Redesigning an Antibody Fv Against a DUF4828 Domain-Containing Protein

The target is a DUF4828 domain-containing protein from Liquorilactobacillus, and the binder is an antibody Fv, with heavy chain HC and light chain LC each numbered sequentially from its first residue.

Target sequence: MNISNRYIGKWNFKDDINGRVHILQITKTLNILIDNRELPGKIVHLDEKELLFLDTYGYHLRVDVSEDRPISLFDEADNQVYPVTRCENLGKTEVTKGK

Starting design: VH: EVQLVESGGGLIQPGGSLRLSCVVSGFTVSSFRMSWIRQAPGKGLEWVSVIPTSGSIGYADSVKGRFTISRDSSQNTLYLQMNSLRAEDTAVYYCARVTRNSIAWGQGTLVTVSS VL: DIQMTQSPSPLSASVGDRVTITCQASQDFGTQVNWYQQKPGKAPKLLIHDADILEAGVPSRFSGSGSGTDFTFTISSLQPEDIATYYCQQQYGNQITFGGGTKVEIK

Structure prediction before any mutation:
């Protein structure tokens, strides 16, 4: 039932210019956060291969899937494709609160 | 390095036409939202037009029907065709690359519309 | 269309004064406001994006706040080099709008 489950979570991506790691968060309600700041917008397409989000500034974000797993983020505002990886959960015990 | 260099400004009579050019470097003109923003002498900044990477071109009401924004990816150049010019179009015209959080500006080119 | 009302304009203050500039959007577009400084003969310079994020290299006396329709820009202690015109700016879809500007002068 839940095509969105493959997208939900926290995903690392790296700014190659600055070398900094950023966090893409996609919530259970499909809100998008970058570095804990909400990016306002709407999902405009969602399937097993991609999530396409239109932010309120008018730029698209696209999360691409391979083998049922997100592999990249395209940010139209930057004209940049970022490889993504899931933020790792060590030991499968986690603090359940986020900020 | 991102650079934007405007040209084509000058003195023109009311009713005349002028084409502004903006040669960009450090990025591809078609890969970003591009805009013209103007500033009349002693006045504030006024958005003129925007051409997105995809979707609808936008114009300010004051220029709609008279100005046309376009770009040529092979020359990495943004254009503003200005027709039916009026005295109130007198301004410095800035070429701009628009991202979610910032605008990268050129140095501007002056257009003076007077008899 | 976005309409942005910026006040005051102009503004005279003394060195060391706290300066506050406000910007009001005609409606809540859901996007945040950026703040630009412009000195004569120069292109505008970005100071603050996303309402309250200070750009690298910008002095900490500059700050911003607000959301929705009401946004505020503050200089905590005005310095002589802060003489400039300040603009709020908002983007929504394919529209970009500036406030009318606030020229800051030293008394």

Every structure and every verdict on binding in this talk comes from computation, not from an experiment.

The first round makes three replacements in the starting design. HC Arg33 to Gly is in the first heavy CDR, where the arginine side chain hydrogen-bonds to the backbone of target Tyr57 and Gly58 and packs against target Tyr59. LC Thr31 to Val is in the first light CDR, where the threonine packs on target Thr56 and Tyr57. LC Ile53 to Asp is in the second light CDR, where the isoleucine lies against target Arg37. The trio ranks far worse than the start in the predictions, so the start remains the running best. The model finds no placement it can trust, which leaves no new contacts to read. A likely contributor is glycine at HC 33, which has no side chain to replace the arginine's contacts, but the three changes are not separated.

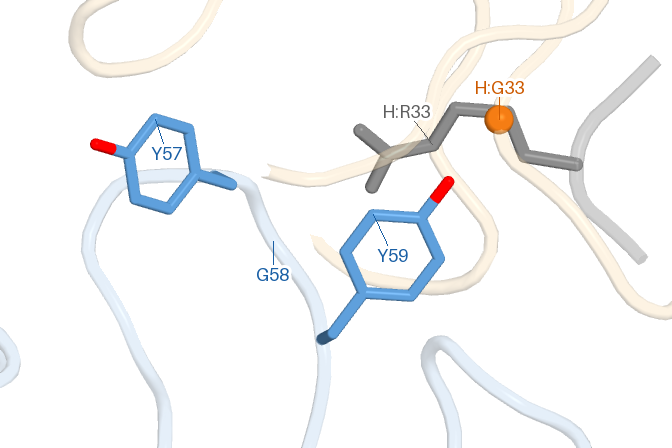
Close-up of HC Arg33 to Gly, with the old side chain in gray, the new one in orange and target residues Tyr57, Gly58 and Tyr59 in blue. Here and below, any dashes link polar atoms that lie close in one sampled model; the discussion ignores those that don't recur across predictions.

Round two returns to the start and makes four replacements. HC Arg33 becomes Tyr. HC Ser54, which only grazes target His60 and Glu76, becomes Ala. HC Arg100, in the third heavy CDR, becomes Lys; the arginine forms salt bridges with target Asp55 and Asp75 and packs on target Leu39, Tyr57, Tyr59 and Ala77. LC Gly93, which shares a backbone-to-backbone hydrogen bond with target Thr56, becomes Asp. This set is predicted to destabilize the complex severely, and the start stays in place. Again the pose is too uncertain to interpret. Lysine keeps the positive charge at HC 100 but has a different shape from arginine, so it may not fill the same role; the blame could equally lie with any of the others.

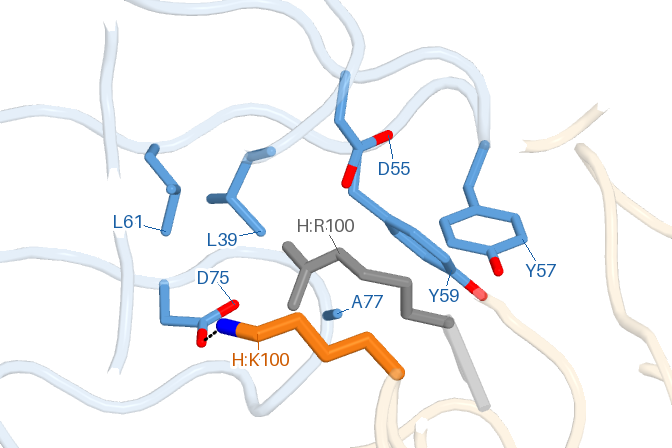
Close-up of HC Arg100 to Lys, with target residues Leu39, Asp55, Tyr57, Tyr59, Leu61, Asp75 and Ala77.

Round three, also built on the start, changes HC Ser31 to Gln, HC Arg33 to Ile, LC Gln91 to Ser and LC Gly93 to Val. Ser31 hydrogen-bonds to and packs on target Asn79, and Gln91 hydrogen-bonds to target Tyr59. Taken together, these replacements are predicted to be neutral, and the running best does not change. Gln31 keeps both contacts with Asn79. Ile33 loses the side-chain hydrogen bonds but packs on target Gly58 and Tyr59, and its backbone bonds to Tyr59. Ser91 now packs on Tyr57, while Val93 keeps the backbone link to Thr56 and adds one to Tyr57. The likely reason for the even result is that the losses and gains roughly offset each other.

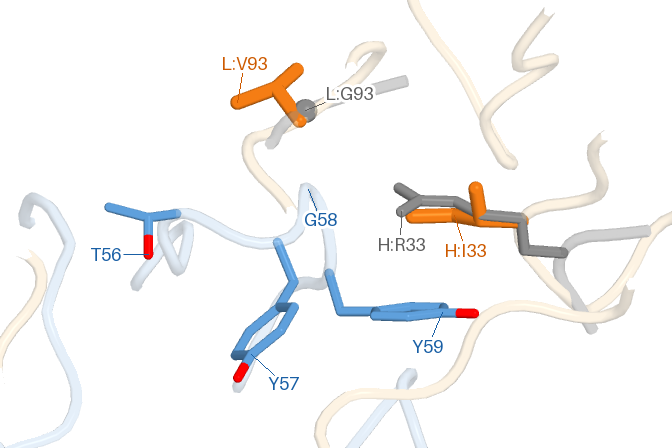
Close-up of HC Arg33 to Ile and LC Gly93 to Val, with target residues Thr56, Tyr57, Gly58 and Tyr59.

In round four, HC Arg33 becomes Lys, HC Thr99 becomes Leu and LC Gln32 becomes Arg, all on the start. Thr99 and Gln32 both work through their backbones, bonding to target Tyr59 and Tyr57 respectively. This version is expected to be a stronger binder than the start, and its three replacements carry forward as the new running best. Lys33 still reaches the backbone of Tyr57 and packs on Tyr59. Leu99 only brushes Tyr59 and Ala77, and Arg32 sits near target Arg37, a like charge. Those contacts do not explain the gain, and nothing here shows which replacement earns it.

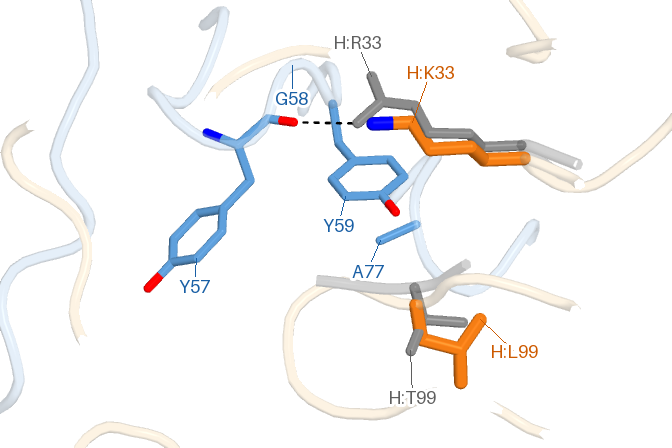
Close-up of HC Arg33 to Lys and HC Thr99 to Leu, with target residues Tyr57, Gly58, Tyr59 and Ala77.

Round five makes two replacements in the new running best: HC Ser31 to Asp, at the serine that bonds to target Asn79, and LC Phe29 to Tyr, at a residue that just reaches target Thr56. The pair is predicted to bind far worse, so it is dropped. The model gives no dependable pose. Target Glu76 and Asp78 lie close to Asn79, so a negative aspartate may be repelled there, though the tyrosine cannot be cleared of responsibility.

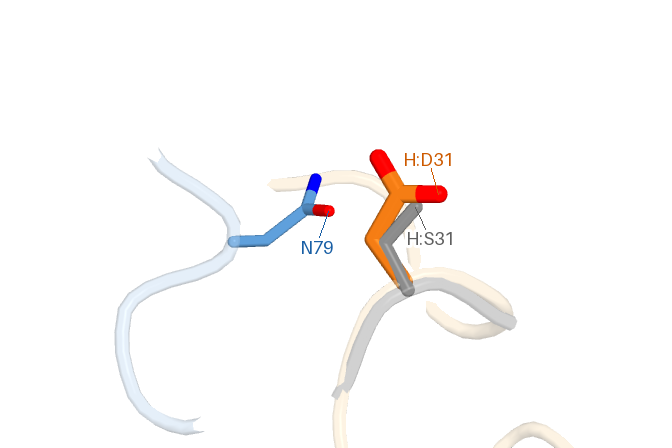
Close-up of HC Ser31 to Asp, with the variant laid onto the earlier design's pose and target residue Asn79 drawn.

Round six changes HC Leu99 to Tyr, HC Arg100 to Val and LC Gly93 to Val. The leucine makes only light contact with Tyr59 and Ala77, the arginine still holds Asp55 and Asp75, and the glycine still pairs with Thr56 through its backbone. Compared with the running best, the result is predicted to be strongly deleterious, and none of it is kept. No reliable contacts emerge. Valine has no charge with which to answer the two target aspartates, which is the plainest candidate reason, although the bulky tyrosine next door changes at the same time.

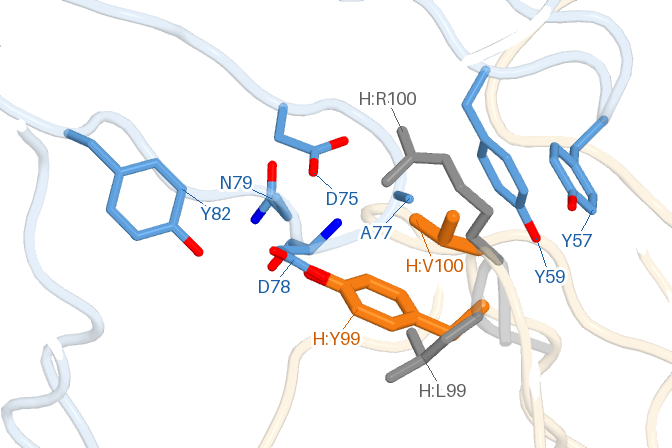
Close-up of HC Arg100 to Val and HC Leu99 to Tyr, with the variant laid onto the earlier design's pose and target residues Tyr57, Tyr59, Asp75, Ala77, Asp78, Asn79 and Tyr82 drawn.

Round seven replaces HC Ser31 with Gly, giving up the serine at Asn79, and HC Ile57 with Thr, in the second heavy CDR at a spot with no steady target contact. The double replacement ranks better in the predictions, and both changes join the running best. Gly31 merely skims Glu76 and Asn79, Thr57 stays off the target, and nearby HC Thr53 and Ser54 each lose a contact with Glu76. On contacts alone this looks like a loss, so the listed interactions leave the improvement unexplained.

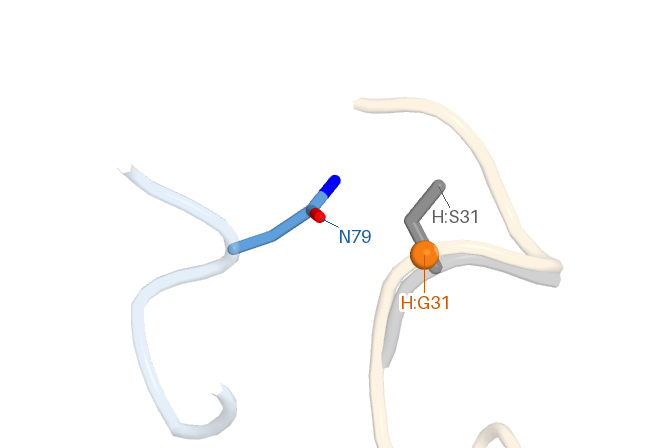
Close-up of HC Ser31 to Gly, with target residue Asn79.

Round eight brings HC Pro52 to Glu and LC Ala51 to Thr, neither at a residue that steadily touches the target, along with LC Ile53 to Lys, at the isoleucine packed on Arg37. Against the running best, this combination is expected to be a weaker binder, and it is set aside. Lys53 ends up near Arg37, and LC Arg32 gains hydrogen bonds to Glu38 and Tyr57. Repulsion between the two positive charges at LC 53 and target Arg37 is a reasonable suspect, but the three changes are tested only together.

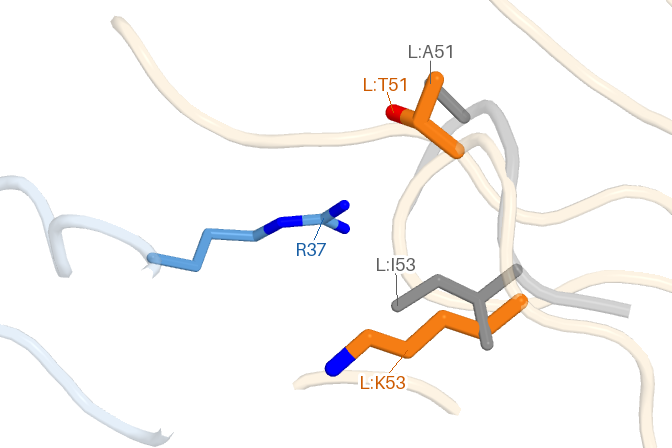
Close-up of LC Ile53 to Lys and LC Ala51 to Thr, with target residue Arg37.

Round nine makes four replacements: HC Thr28 to Asn, away from the target; HC Arg100 to His, at the double salt bridge; LC Thr31 to Tyr, at the contact with Thr56 and Tyr57; and LC Gln91 to Asp, where the glutamine packs on Tyr57 and Tyr59 and bonds to Tyr59. The set is predicted to destabilize the complex by a wide margin, so the running best holds. The antibody now sits differently on the target. His100 engages Asp78 instead of Asp55 and Asp75, Tyr31 moves to Arg37, and Asp91 keeps only Tyr59. Histidine is shorter than arginine and less reliably charged, which may be why the old salt bridges are gone.

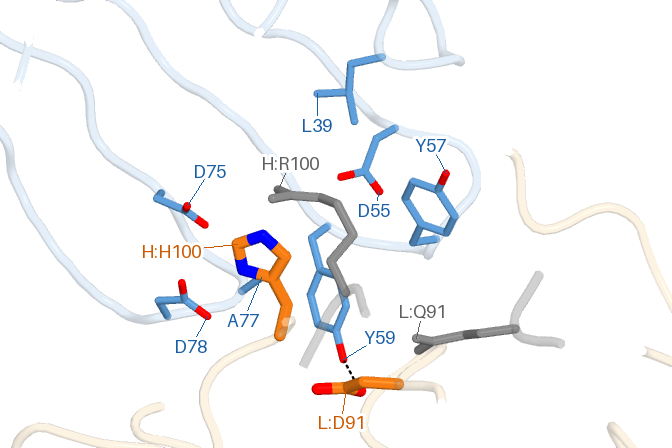
Close-up of HC Arg100 to His and LC Gln91 to Asp, with target residues Leu39, Asp55, Tyr57, Tyr59, Asp75, Ala77 and Asp78.

Round ten puts three of the starting residues back into the running best: HC Gly31 to Ser, HC Lys33 to Arg and HC Leu99 to Thr. At this stage Gly31 has only faint contact, Lys33 bonds to the backbone of Tyr57 and packs on Tyr59, and Leu99 bonds to Tyr59 through its backbone. The reversal ranks worse by prediction, and the newer residues stay. Ser31 packs on Asn79 again and Arg33 regains its bonds to both Tyr57 and Gly58, but Thr99 barely meets Tyr59, and LC Gln91 no longer packs there. The weaker hold on Tyr59 may outweigh the recovered contacts.

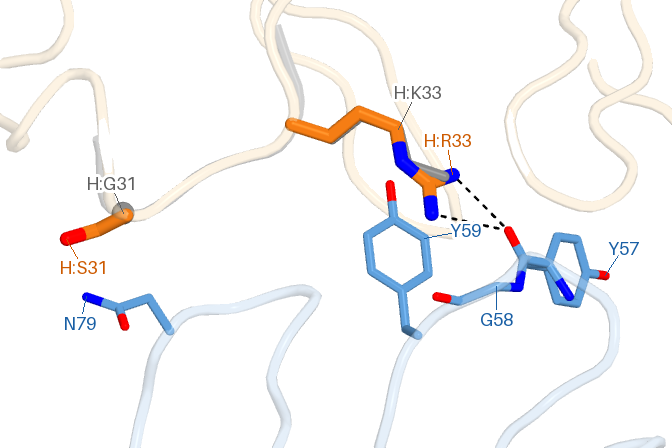
Close-up of HC Lys33 to Arg and HC Gly31 to Ser, with target residues Tyr57, Gly58, Tyr59 and Asn79.

Round eleven stays in the light chain. Val33 to Pro, Ala51 to Thr and Gln95 to Lys all fall where there is no steady target contact, while Gly93 to Asp falls at the backbone pairing with Thr56. Together they are predicted to stabilize the complex, and all four enter the running best. Asp93 preserves the pairing with Thr56. Elsewhere, LC Asn94 gains a backbone-to-backbone bond with Tyr57, and Arg32 bonds to the backbone of Glu38 and, through its own backbone, to Tyr57. These extra bonds plausibly help, though no single replacement can claim them.

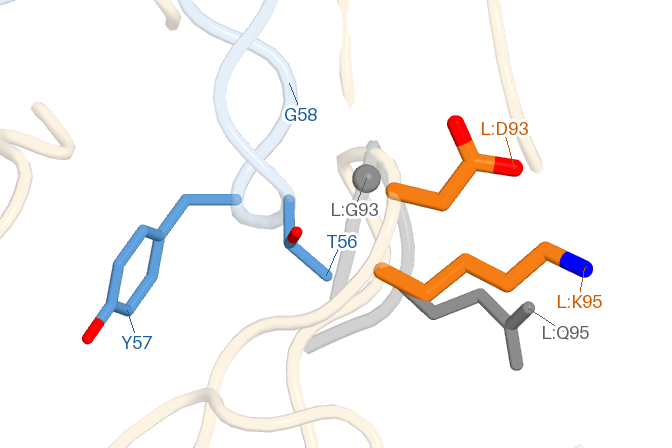
Close-up of LC Gly93 to Asp and LC Gln95 to Lys, with target residues Thr56, Tyr57 and Gly58.

Round twelve pairs HC Thr53 to Asp, where the threonine hydrogen-bonds to target Glu76, with LC Asn94 to Tyr, at the backbone link to Tyr57. The double change is expected to bind less well than the running best, which is retained. Asp53 is crowded against Glu76, although HC Ser54 picks up a bond to that same residue, and Tyr94 has no steady contact. Two negative charges side by side and a lost backbone bond both point the same way, and the round cannot weigh one against the other.

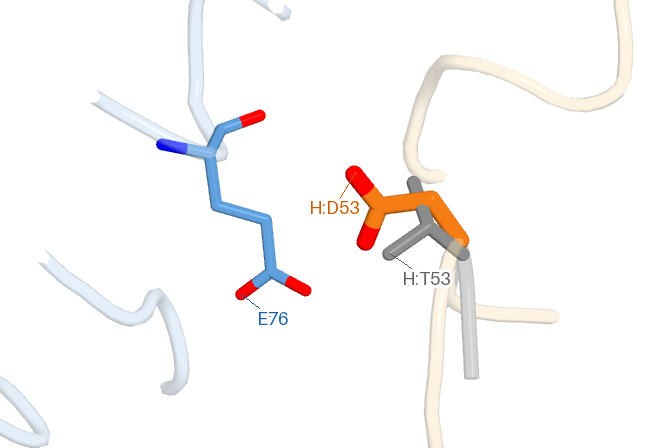
Close-up of HC Thr53 to Asp, with target residue Glu76.

Round thirteen makes four replacements: HC Leu99 to Phe, at the backbone bond to Tyr59; LC Phe29 to Ile, at the slight contact with Thr56; LC Asp50 to Gly, where the aspartate forms a salt bridge and a backbone bond with Arg37; and LC Ile53 to Ser, at the packing on Arg37. The predicted effect is strongly deleterious, and the running best is unchanged. No trustworthy pose comes back. Glycine removes a negative charge that pairs with Arg37, a likely part of the problem, but four changes at once leave the shares unknown.

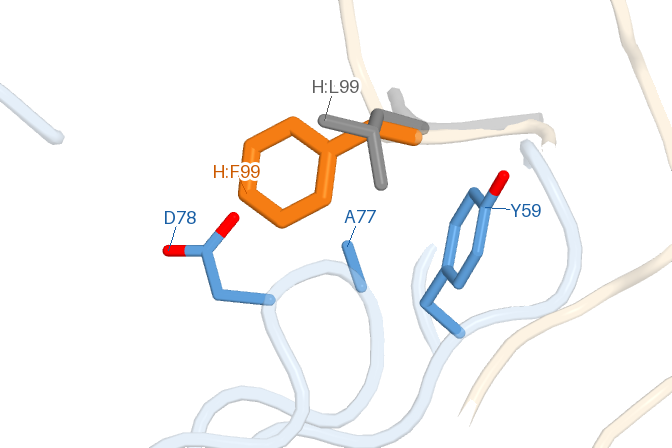
Close-up of HC Leu99 to Phe, with the variant laid onto the earlier design's pose and target residues Tyr59, Ala77 and Asp78 drawn.

Round fourteen changes HC Gly31 to Asn, beside Glu76 and Asn79, and LC Gln91 to Arg, at the glutamine touching Tyr57 and Tyr59. The model predicts a weaker binder than the running best, so neither change is kept. Asn31 packs on Asn79, but Arg91 packs only on Tyr57, with its hydrogen bond to Tyr59 gone. That lost contact is the likelier cause, though the two replacements are not tested apart.

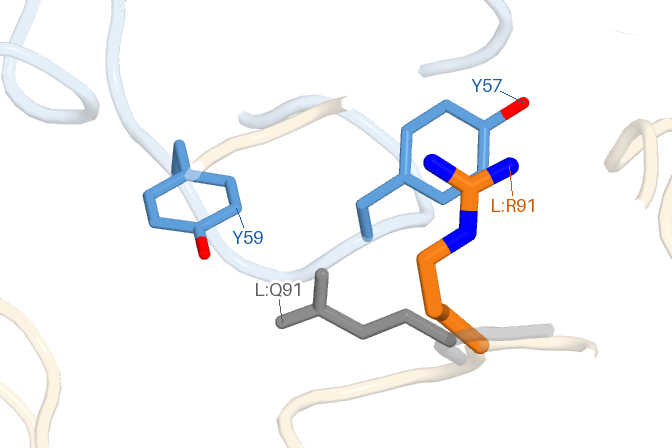
Close-up of LC Gln91 to Arg, with target residues Tyr57 and Tyr59.

Round fifteen makes four light-chain replacements: Gly30 to Thr, at a marginal contact with target Pro40; Thr31 to Arg, at the packing on Thr56 and Tyr57; Asp52 to Tyr, at a salt bridge with Arg37; and Asn94 to Thr, at the backbone bond to Tyr57. This version ranks far worse in the predictions and is not adopted. Thr30 and Thr94 make no steady contact, Arg31 and Tyr52 hardly reach the target, and backbone bonds from HC Leu99, LC Arg32 and LC Asp50 disappear as well. Losing the negative charge opposite Arg37 probably contributes to this broad loosening.

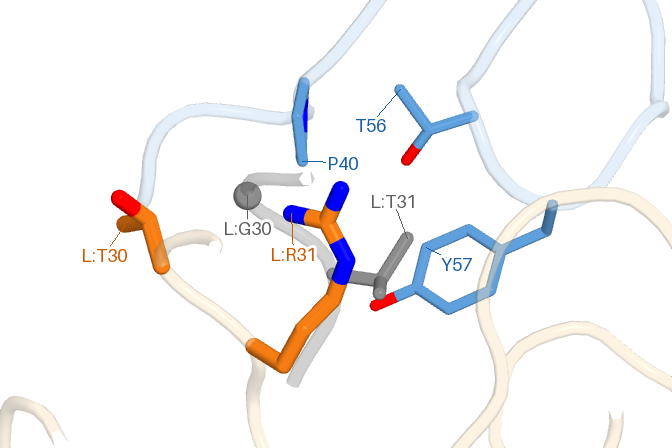
Close-up of LC Thr31 to Arg and LC Gly30 to Thr, with target residues Pro40, Thr56 and Tyr57.

The overall best is therefore the design from round eleven, predicted to bind far better than the start. It carries HC Ser31 to Gly, Arg33 to Lys, Ile57 to Thr and Thr99 to Leu, with LC Gln32 to Arg, Val33 to Pro, Ala51 to Thr, Gly93 to Asp and Gln95 to Lys.

Final design: VH: EVQLVESGGGLIQPGGSLRLSCVVSGFTVSGFKMSWIRQAPGKGLEWVSVIPTSGSTGYADSVKGRFTISRDSSQNTLYLQMNSLRAEDTAVYYCARVLRNSIAWGQGTLVTVSS VL: DIQMTQSPSPLSASVGDRVTITCQASQDFGTRPNWYQQKPGKAPKLLIHDTDILEAGVPSRFSGSGSGTDFTFTISSLQPEDIATYYCQQQYDNKITFGGGTKVEIK

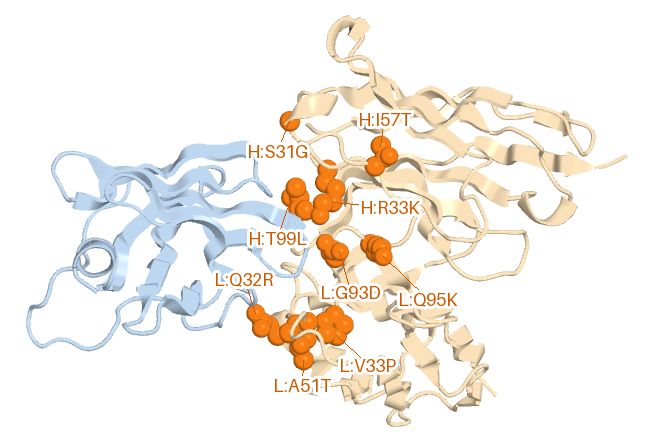
The whole final complex, with the target in pale blue, the binder in pale orange and the side chains that differ from the start as orange spheres.

What does this target want from a binder? The predictions favor a positive, long side chain at HC 100, where arginine meets Asp55 and Asp75; lysine, valine and histidine there all appear in sets that rank far worse. At HC 33, lysine reaches the backbone of Tyr57 and packs on Tyr59; arginine also makes these contacts, isoleucine is tolerated in one set, and glycine and tyrosine appear only in failing ones. At HC 99, leucine is favored over threonine, while the bulkier tyrosine and phenylalanine occur only in sets that do far worse.

Near Glu76 and Asn79, the predictions favor a small residue at HC 31 and a neutral hydrogen-bonding one, threonine, at HC 53. Aspartate looks risky at either position.

Arg37 calls for negative charge from LC Asp50 and Asp52, with LC Ile53 packed alongside. Yet charge alone is not a recipe: aspartate at LC 53 also sits in a failing set, as do lysine and serine. LC Arg32 is accepted despite being near Arg37, perhaps because it can bond to the backbone of Glu38.

Around Tyr57 and Tyr59, LC Gln91 offers both packing and a hydrogen bond; serine is tolerated in one set, whereas aspartate and arginine accompany losses. LC Thr31 is best left alone, since valine, tyrosine and arginine all come with large predicted losses. LC Asn94 is worth keeping for its backbone bond to Tyr57, which disappears with either tyrosine or threonine. At LC 93 the backbone bond to Thr56 survives glycine, valine or aspartate wherever the pose is readable, so the side chain there seems to depend on its companions: aspartate sits in both a failing set and the final design. Most of these lessons come from replacements made together, so they are best held as leads, to be tested one change at a time.